An exposed valine on a helix, with charged side chains nearby, marks this site on the putative NADH dehydrogenase/NAD(P)H nitroreductase HY17_14995 from Alphaproteobacteria. All structures and outcomes here are computed predictions, with nothing measured at the bench.

Target sequence: MAHPVNDHALDVIFRDARSYNGWREEDVPEVLIRAVYDLAKLGPTSANNSPARFVFISSEESKARLVPLMSEGNREKTQKAPWTVIVAHDMEFHEKIPKLFPHAPEAKDWFHHIKEETAFRNGTLQGAYLMLAARSLGLDCGPMSGFDAAGVNKEFFESQDGEMKNWKANFICNIGHGDRTTIFDRSPRLAFDEACRIL

Starting minibinder, 83 residues: MFERLYRELRRLMDDDDDDDDDDDEFRRYFGVDPDDEDAFVARLQSFLDRGPQLLEFVLKVVAVDYFGRDFANEAEFDAWLRR

Folding the sequences together gives this model.
């Protein structure tokens, strides 16, 4: 029988976690990013279709390519973050389904008429698991939707040979050790009766 | 076991034809100078100080990435490092 996680884990992942806009100078080695992905990939998707594709950016060169494509208010925080991930989704995700769902490889064809919706929905879900995984491993996240999506796709995906040309940016997230002096009070949340119904 | 892990990683890197590329990869991977064993040990200790679970996740990733092995836990990996 599975037991609930302890209160410390809930504090780290939910109660005390914030979206960060500023970063401490403590570095984040690549092995920790690999550990984040290794945990995050266990999140569920429809028929294990796994459309998310993650482009982890840390080099000065790659940051210089990305930062001008961010909205004005997101440029400095993205420049300063030790890591930035472009969370993308693969418009040809179905091609990997025979490997990922071997007991029913015909699932490759199940999403034919809803590829865009499926890739977006499940890609967003995997991106949420990436943020939960990062938090679970002691990192902080700063997700952003303020960027030039067409520009990002052109710069990082459409210019590529092979599979990357079919990837589309979903959202972008900074990952690092957050500077708590740069966060504001938590914004309010809707009450249960405002967002939920029991039937 | 951190010192044993460092020695095994160095052995793998020293046996490869592309030593300079291995050094750059190690530096990116661990965030430390590959010739600085004390810095490597301190890096792994920093993961342990944040939590034994974090260190265990990191070690499992290292085991797959460098040694192609999937250990059930830290103790099994440590035993393998000892031979």
């Amino acid at each position: 029988m599975a037991h609930p996680v302890n209160d410390h884990a809930l504090d780290v992942i939910f109660r005390d976690a914030r979206s960060y806009n500023g970063w401490r100078e403590e570095d984040v080695p690549e092995v920790l990013i690999r550990a984040v992905y290794d945990l995050a990939k266990l999140g569920p998707t429809s028929a294990n279709n796994s459309p998310a594709r993650f482009v982890f950016i840390s080099s000065e060169e790659s940051k210089a390519r990305l930062v001008p494509l961010m909205s004005e208010g997101n440029r400095e925080k993205t420049q300063k973050a030790p890591w930035t991930v472009i969370v993308a989704h693969d418009m040809e995700f179905h091609e990997k389904i025979p490997k990922l769902f071997p007991h029913a490889p015909e699932a490759k064809d199940w999403f034919h008429h809803i590829k865009e919706e499926t890739a977006f929905r499940n890609g967003t879900l995997q991106g949420a698991y990436l943020m939960l995984a990062a938090r679970s491993l002691g990192l902080d996240c700063g997700p952003m939707s303020g960027f030039d999506a067409a520009g990002v796709n052109k710069e990082f995906f459409e210019s590529q040979d092979g599979e990357m040309k079919n990837w589309k940016a979903n959202f972008i997230c900074n990952i690092g050790h957050g500077d708590r002096t740069t966060i504001f009070d938590r914004s309010p949340r809707l009450a249960f009766d405002e967002a939920c119904r029991i039937l | 076991m951190f010192e044993r892990l460092y020695r095994e990683l160095r052995r793998l890197m020293d046996d490869d034809d592309d030593d300079d590329d291995d050094d750059d990869e190690f530096r990116r991977y661990f965030g430390v100078d590959p010739d600085d064993e004390d810095a490597f040990v301190a890096r792994l200790q920093s993961f342990l100080d944040r939590g034994p679970q974090l260190l265990e996740f990191v070690l499992k990733v290292v085991a797959v990435d460098y040694f192609g092995r999937d250990f059930a836990n830290e103790a099994e990996f440590d035993a393998w490092l000892r031979r």

That valine is the target's V31, and the binder surrounds it with Y29, F47 and V58. The binder's R43 and D65 form salt bridges with the target's D27 and R34, respectively. Each candidate mutates the running best, the most favorably predicted binder so far.

## Candidate 1: E25R and Y29M

Binding is evaluated for E25R with Y29M, which together are predicted to help. Methionine keeps tyrosine's contacts with target V31 and R34, though a backbone hydrogen bond to E30 drops out. Binder L54 now reaches target L32, and binder V61 reaches target V31, perhaps because a flexible side chain lets the helices settle. Position 25 has no steady contact before or after, but neither mutation is tested alone. Both carry forward.

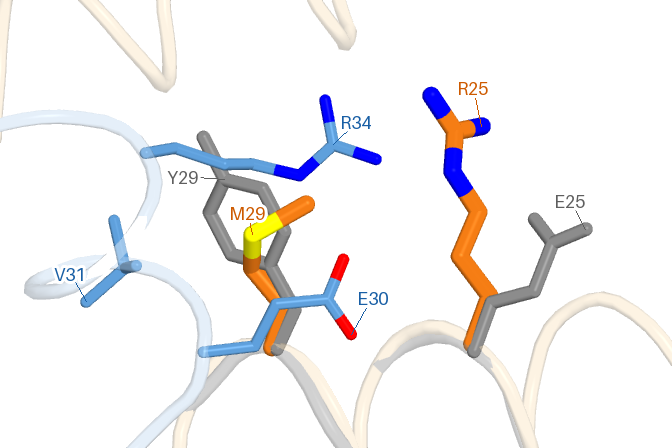
Y29M and E25R with target E30, V31 and R34; old side chains are gray, new ones orange and target residues blue. Each close-up shows one of several predicted models, with close polar atoms joined by dashes; the text goes by what most predictions agree on, which may be fewer bonds.

## Candidate 2: R43Q

Given R43Q, the binder will likely bind no differently. Glutamine loses the salt bridge to target D27 and only grazes P29, which suggests that this bridge is dispensable. R43 stays.

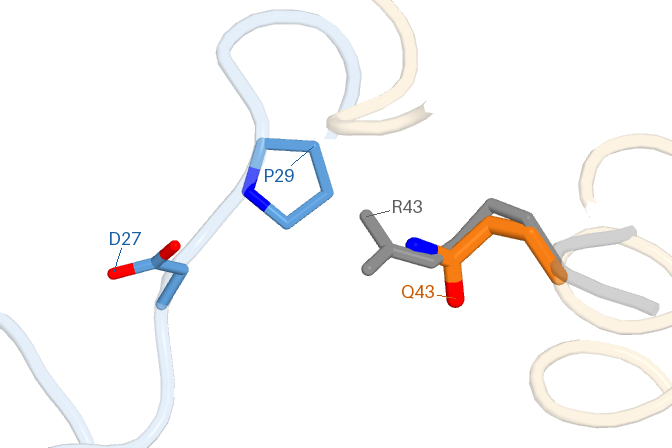
R43Q beside target D27 and P29.

## Candidate 3: M29W and R43K

Where M29W and R43K are made, predicted affinity slips. Tryptophan retains the contacts with target V31 and R34, while lysine loses P29 and scarcely reaches D27. Since glutamine is tolerated at 43, tryptophan's bulk is a plausible but unproven cause. Neither is kept.

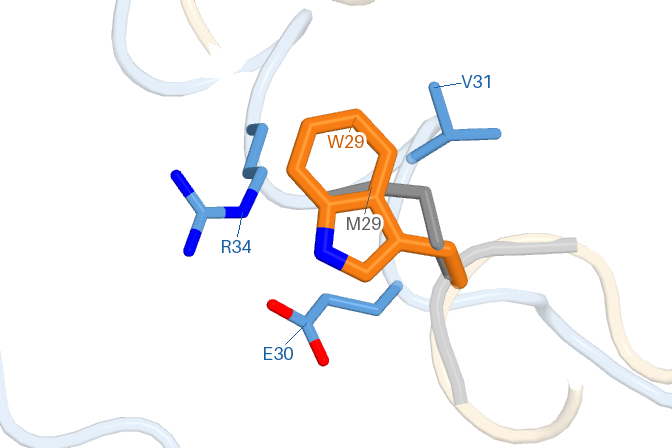
M29W with target E30, V31 and R34.

## Candidate 4: M29Q and R50Y

With M29Q and R50Y in place, the binder is predicted to fall far short of the running best. Previously, M29 lies against target V31 and R34, and R50 brushes the target around L32 and H177. No reliable bound arrangement emerges afterward, so contacts cannot apportion the loss.

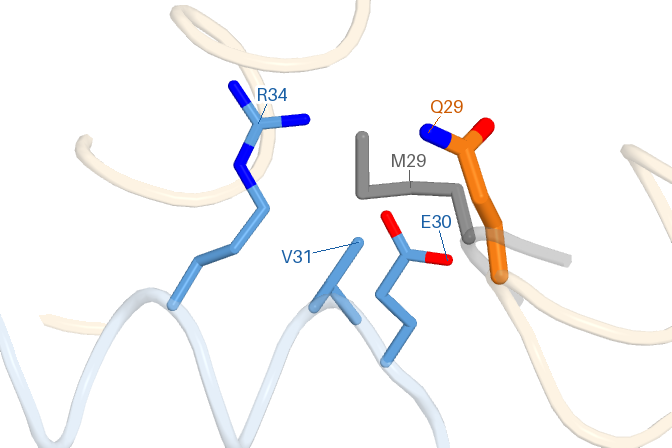
M29Q with target E30, V31 and R34.

## Candidate 5: F47L and V61S

Compared with the running best, F47L with V61S produces far looser predicted binding. Binder F47 had covered target P29, V31 and L32, and binder V61 had met target V31, R34 and A35. The mutant cannot be placed with confidence, possibly because both mutations remove nonpolar surface around the target's valine.

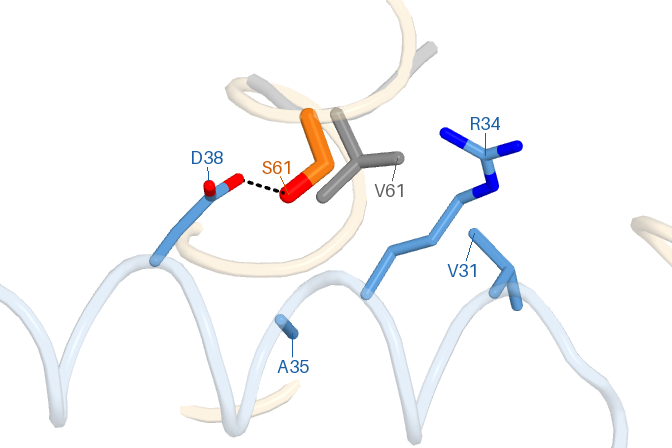
V61S with target V31, R34, A35 and D38.

## Candidate 6: R43E

R43E, when evaluated, hurts predicted binding. Like glutamine, glutamate gives up the bridge to target D27 and most contact with P29. Since glutamine costs nothing evident, the likely problem is a negative charge near an acidic target loop.

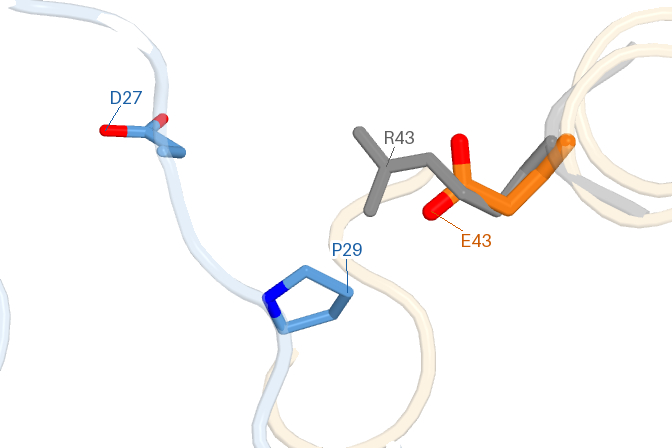
R43E beside target D27 and P29.

## Candidate 7: F30I and V61W

If the binder receives F30I and V61W, it is expected to bind far worse. F30 had only skimmed target P29 and V31, whereas V61 sat against the target helix. Tryptophan may not fit there, but the new pose is uncertain and either mutation could contribute.

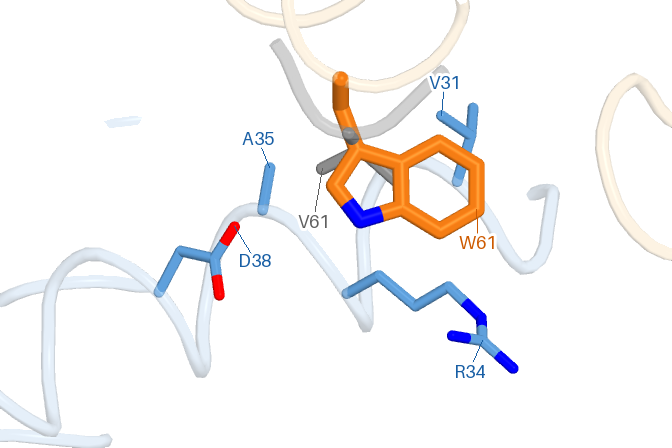
V61W with target V31, R34, A35 and D38.

## Candidate 8: V64R

Where V64R is made, predicted affinity climbs. Valine makes no lasting contact, while the longer arginine forms a salt bridge with target D38. That attraction apparently outweighs its closeness to the target's positive R34 and K41. V64R carries forward.

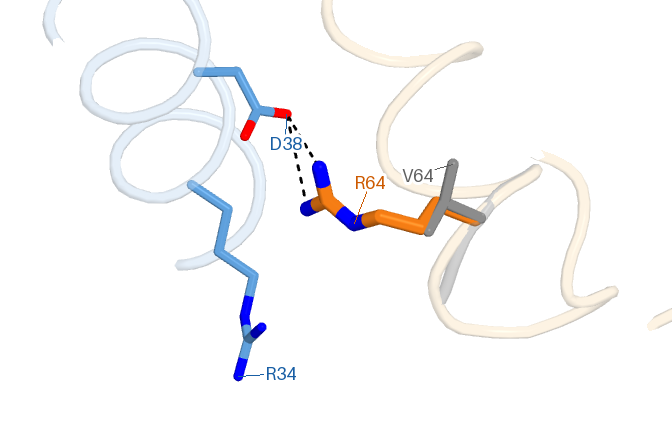
V64R with target R34 and D38.

## Candidate 9: M29L and V61S

With M29L and V61S, the modelled binder greatly underperforms the running best. Both original side chains rest on target V31 and R34, and the mutant has no dependable pose. V61S is now common to two large losses, which casts suspicion on it without isolating it.

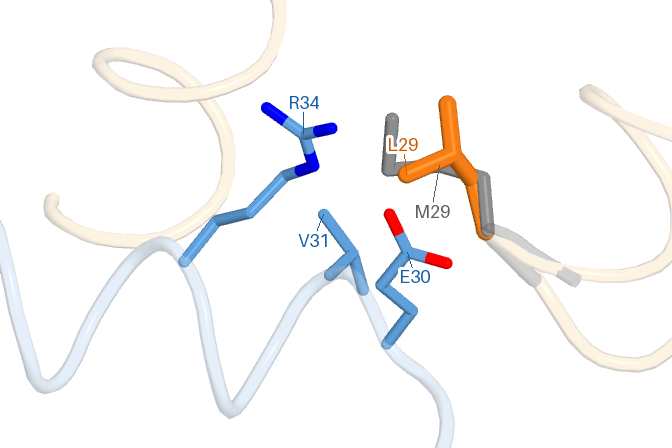
M29L with target E30, V31 and R34.

## Candidate 10: V61E

V61E produces looser computed binding than the running best. Glutamate still touches target R34 and A35, but leaves V31 and approaches the negative D38. Binder F30, by now resting on target V31, loses that contact too. Repulsion and poorer nonpolar coverage probably both matter.

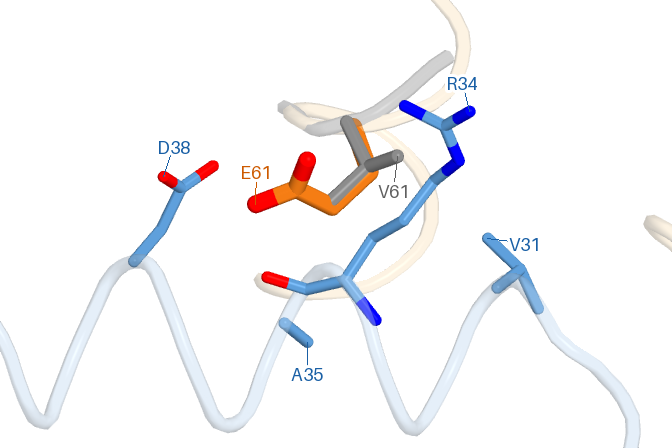
V61E with target V31, R34, A35 and D38.

## Candidate 11: R28G and V61L

Binding is evaluated for R28G with V61L, and the predicted harm is large. Glycine loses arginine's backbone hydrogen bond and salt bridge to target E30, while leucine keeps target R34 and A35 but misses V31. Binder D65 also loses its bridge to target R34. A new hydrogen bond from binder R50 to target H177 apparently cannot compensate.

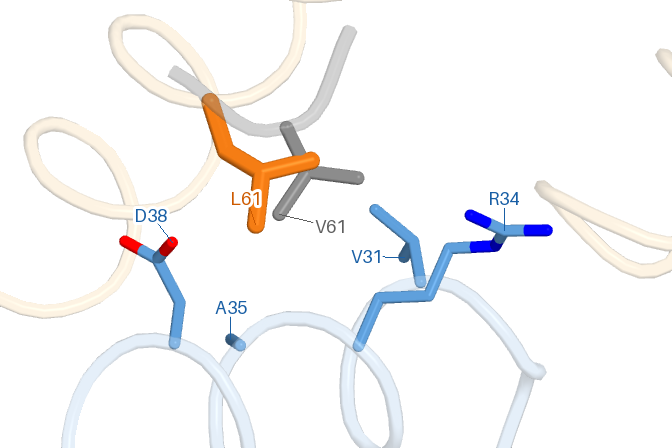
V61L with target V31, R34, A35 and D38.

## Candidate 12: F30L and G31D

Given F30L and G31D, the binder is expected to bind far worse. Leucine preserves the contact with target V31. Where glycine hardly touched the target, aspartate presses against P29 and sits near D27, which loses its bridge to binder R43. As with R43E, repulsion is plausible, though F30L may share the cost.

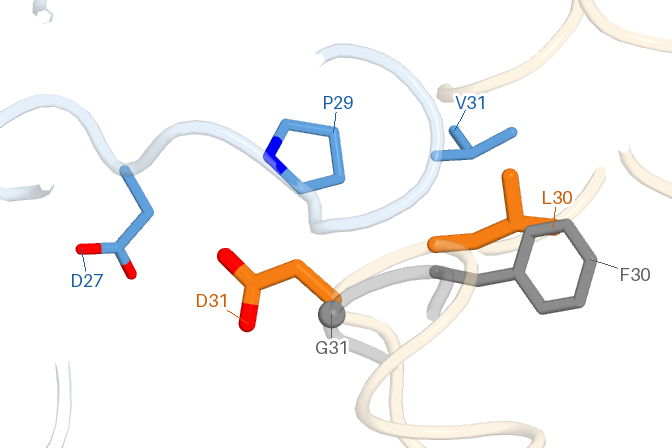
G31D and F30L with target D27, P29 and V31.

## Candidate 13: F57Y

Where F57Y is made, predicted affinity is preserved. Either ring lies against target L39 and L137, so the added hydroxyl seems tolerated, although binder F30 loses contact with target V31. The running best is unchanged.

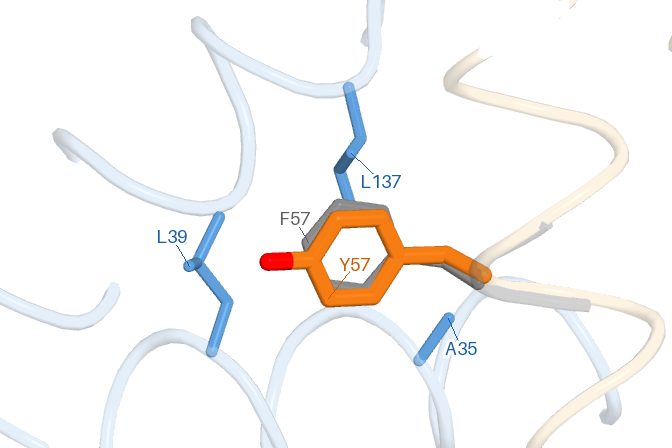
F57Y with target A35, L39 and L137.

## Candidate 14: F57A

With F57A in place, the binder is predicted to outbind the running best. Alanine keeps target L137 and gives up L39, while binder R64 is no longer close to the like charge of target R34. Removing the ring may let the helix seat more comfortably, though the contacts do not fully explain the gain. F57A carries forward.

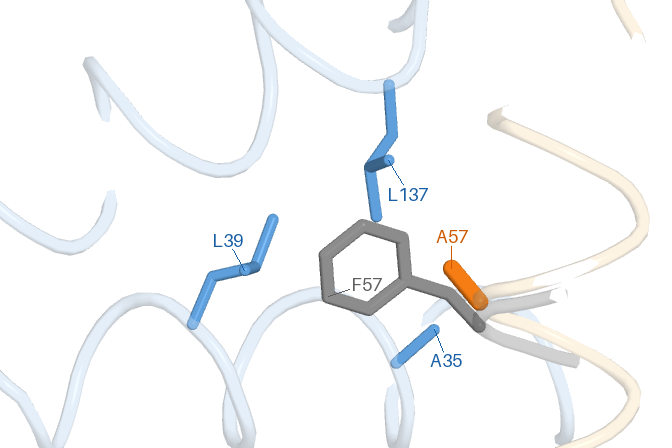
F57A with target A35, L39 and L137.

## Candidate 15: F30W

Against the running best, F30W gives looser predicted binding. Tryptophan meets target V31 as phenylalanine does, but binder R28 loses its salt bridge to target E30. The larger ring may disturb its neighbors.

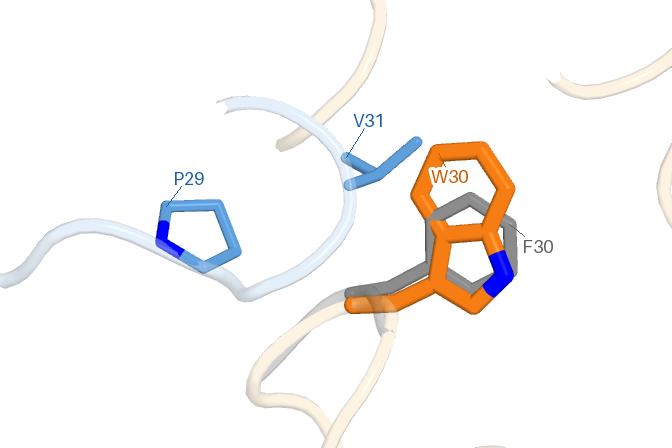
F30W with target P29 and V31.

## Candidate 16: F30Y and R43L

Evaluated together, F30Y and R43L greatly hurt predicted binding. Tyrosine still contacts target V31, but leucine cannot pair with D27 and hardly reaches P29. Binder R28 loses its bonds to target E30, and binder F47 loses target L32. This wider disruption may explain the drop, but cannot be assigned to either mutation.

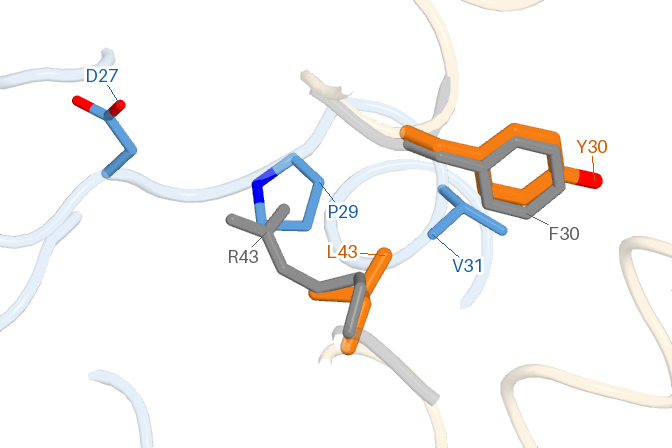
F30Y and R43L with target D27, P29 and V31.

## What this target wants

The overall best is candidate 14, carrying E25R, Y29M, F57A and V64R. It is predicted to bind far better than the start, with a confidently modelled interface.

Final sequence: MFERLYRELRRLMDDDDDDDDDDDRFRRMFGVDPDDEDAFVARLQSFLDRGPQLLEAVLKVVARDYFGRDFANEAEFDAWLRR

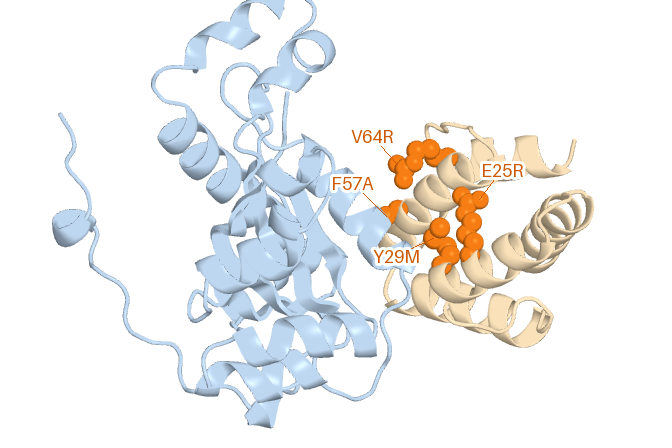
The final complex, with the target pale blue, the binder pale orange and side chains that differ from the start as orange spheres.

The predictions favor a nonpolar cluster around target V31, built from binder M29, F30, F47, V58 and V61. Flexible methionine at 29, phenylalanine at 30 and compact valine at 61 fare best among the residues tried, although many alternatives appear only in pairs. Beside this cluster, binder L54 and A57 cover target L137, and position 57 does better with alanine than with either ring tested.

Around the edge, the predictions favor complementary charges: binder R28, R43, R50 and R64 pair with target E30, D27, E26 and D38, respectively, and binder D65 pairs with target R34. Arginine at 64 brings a predicted gain by itself, whereas position 43 also accepts neutral glutamine. The predictions argue against acidic side chains near target D27 or D38, tryptophan in the central cluster, and mutations that pull binder position 61 away from the target's valine.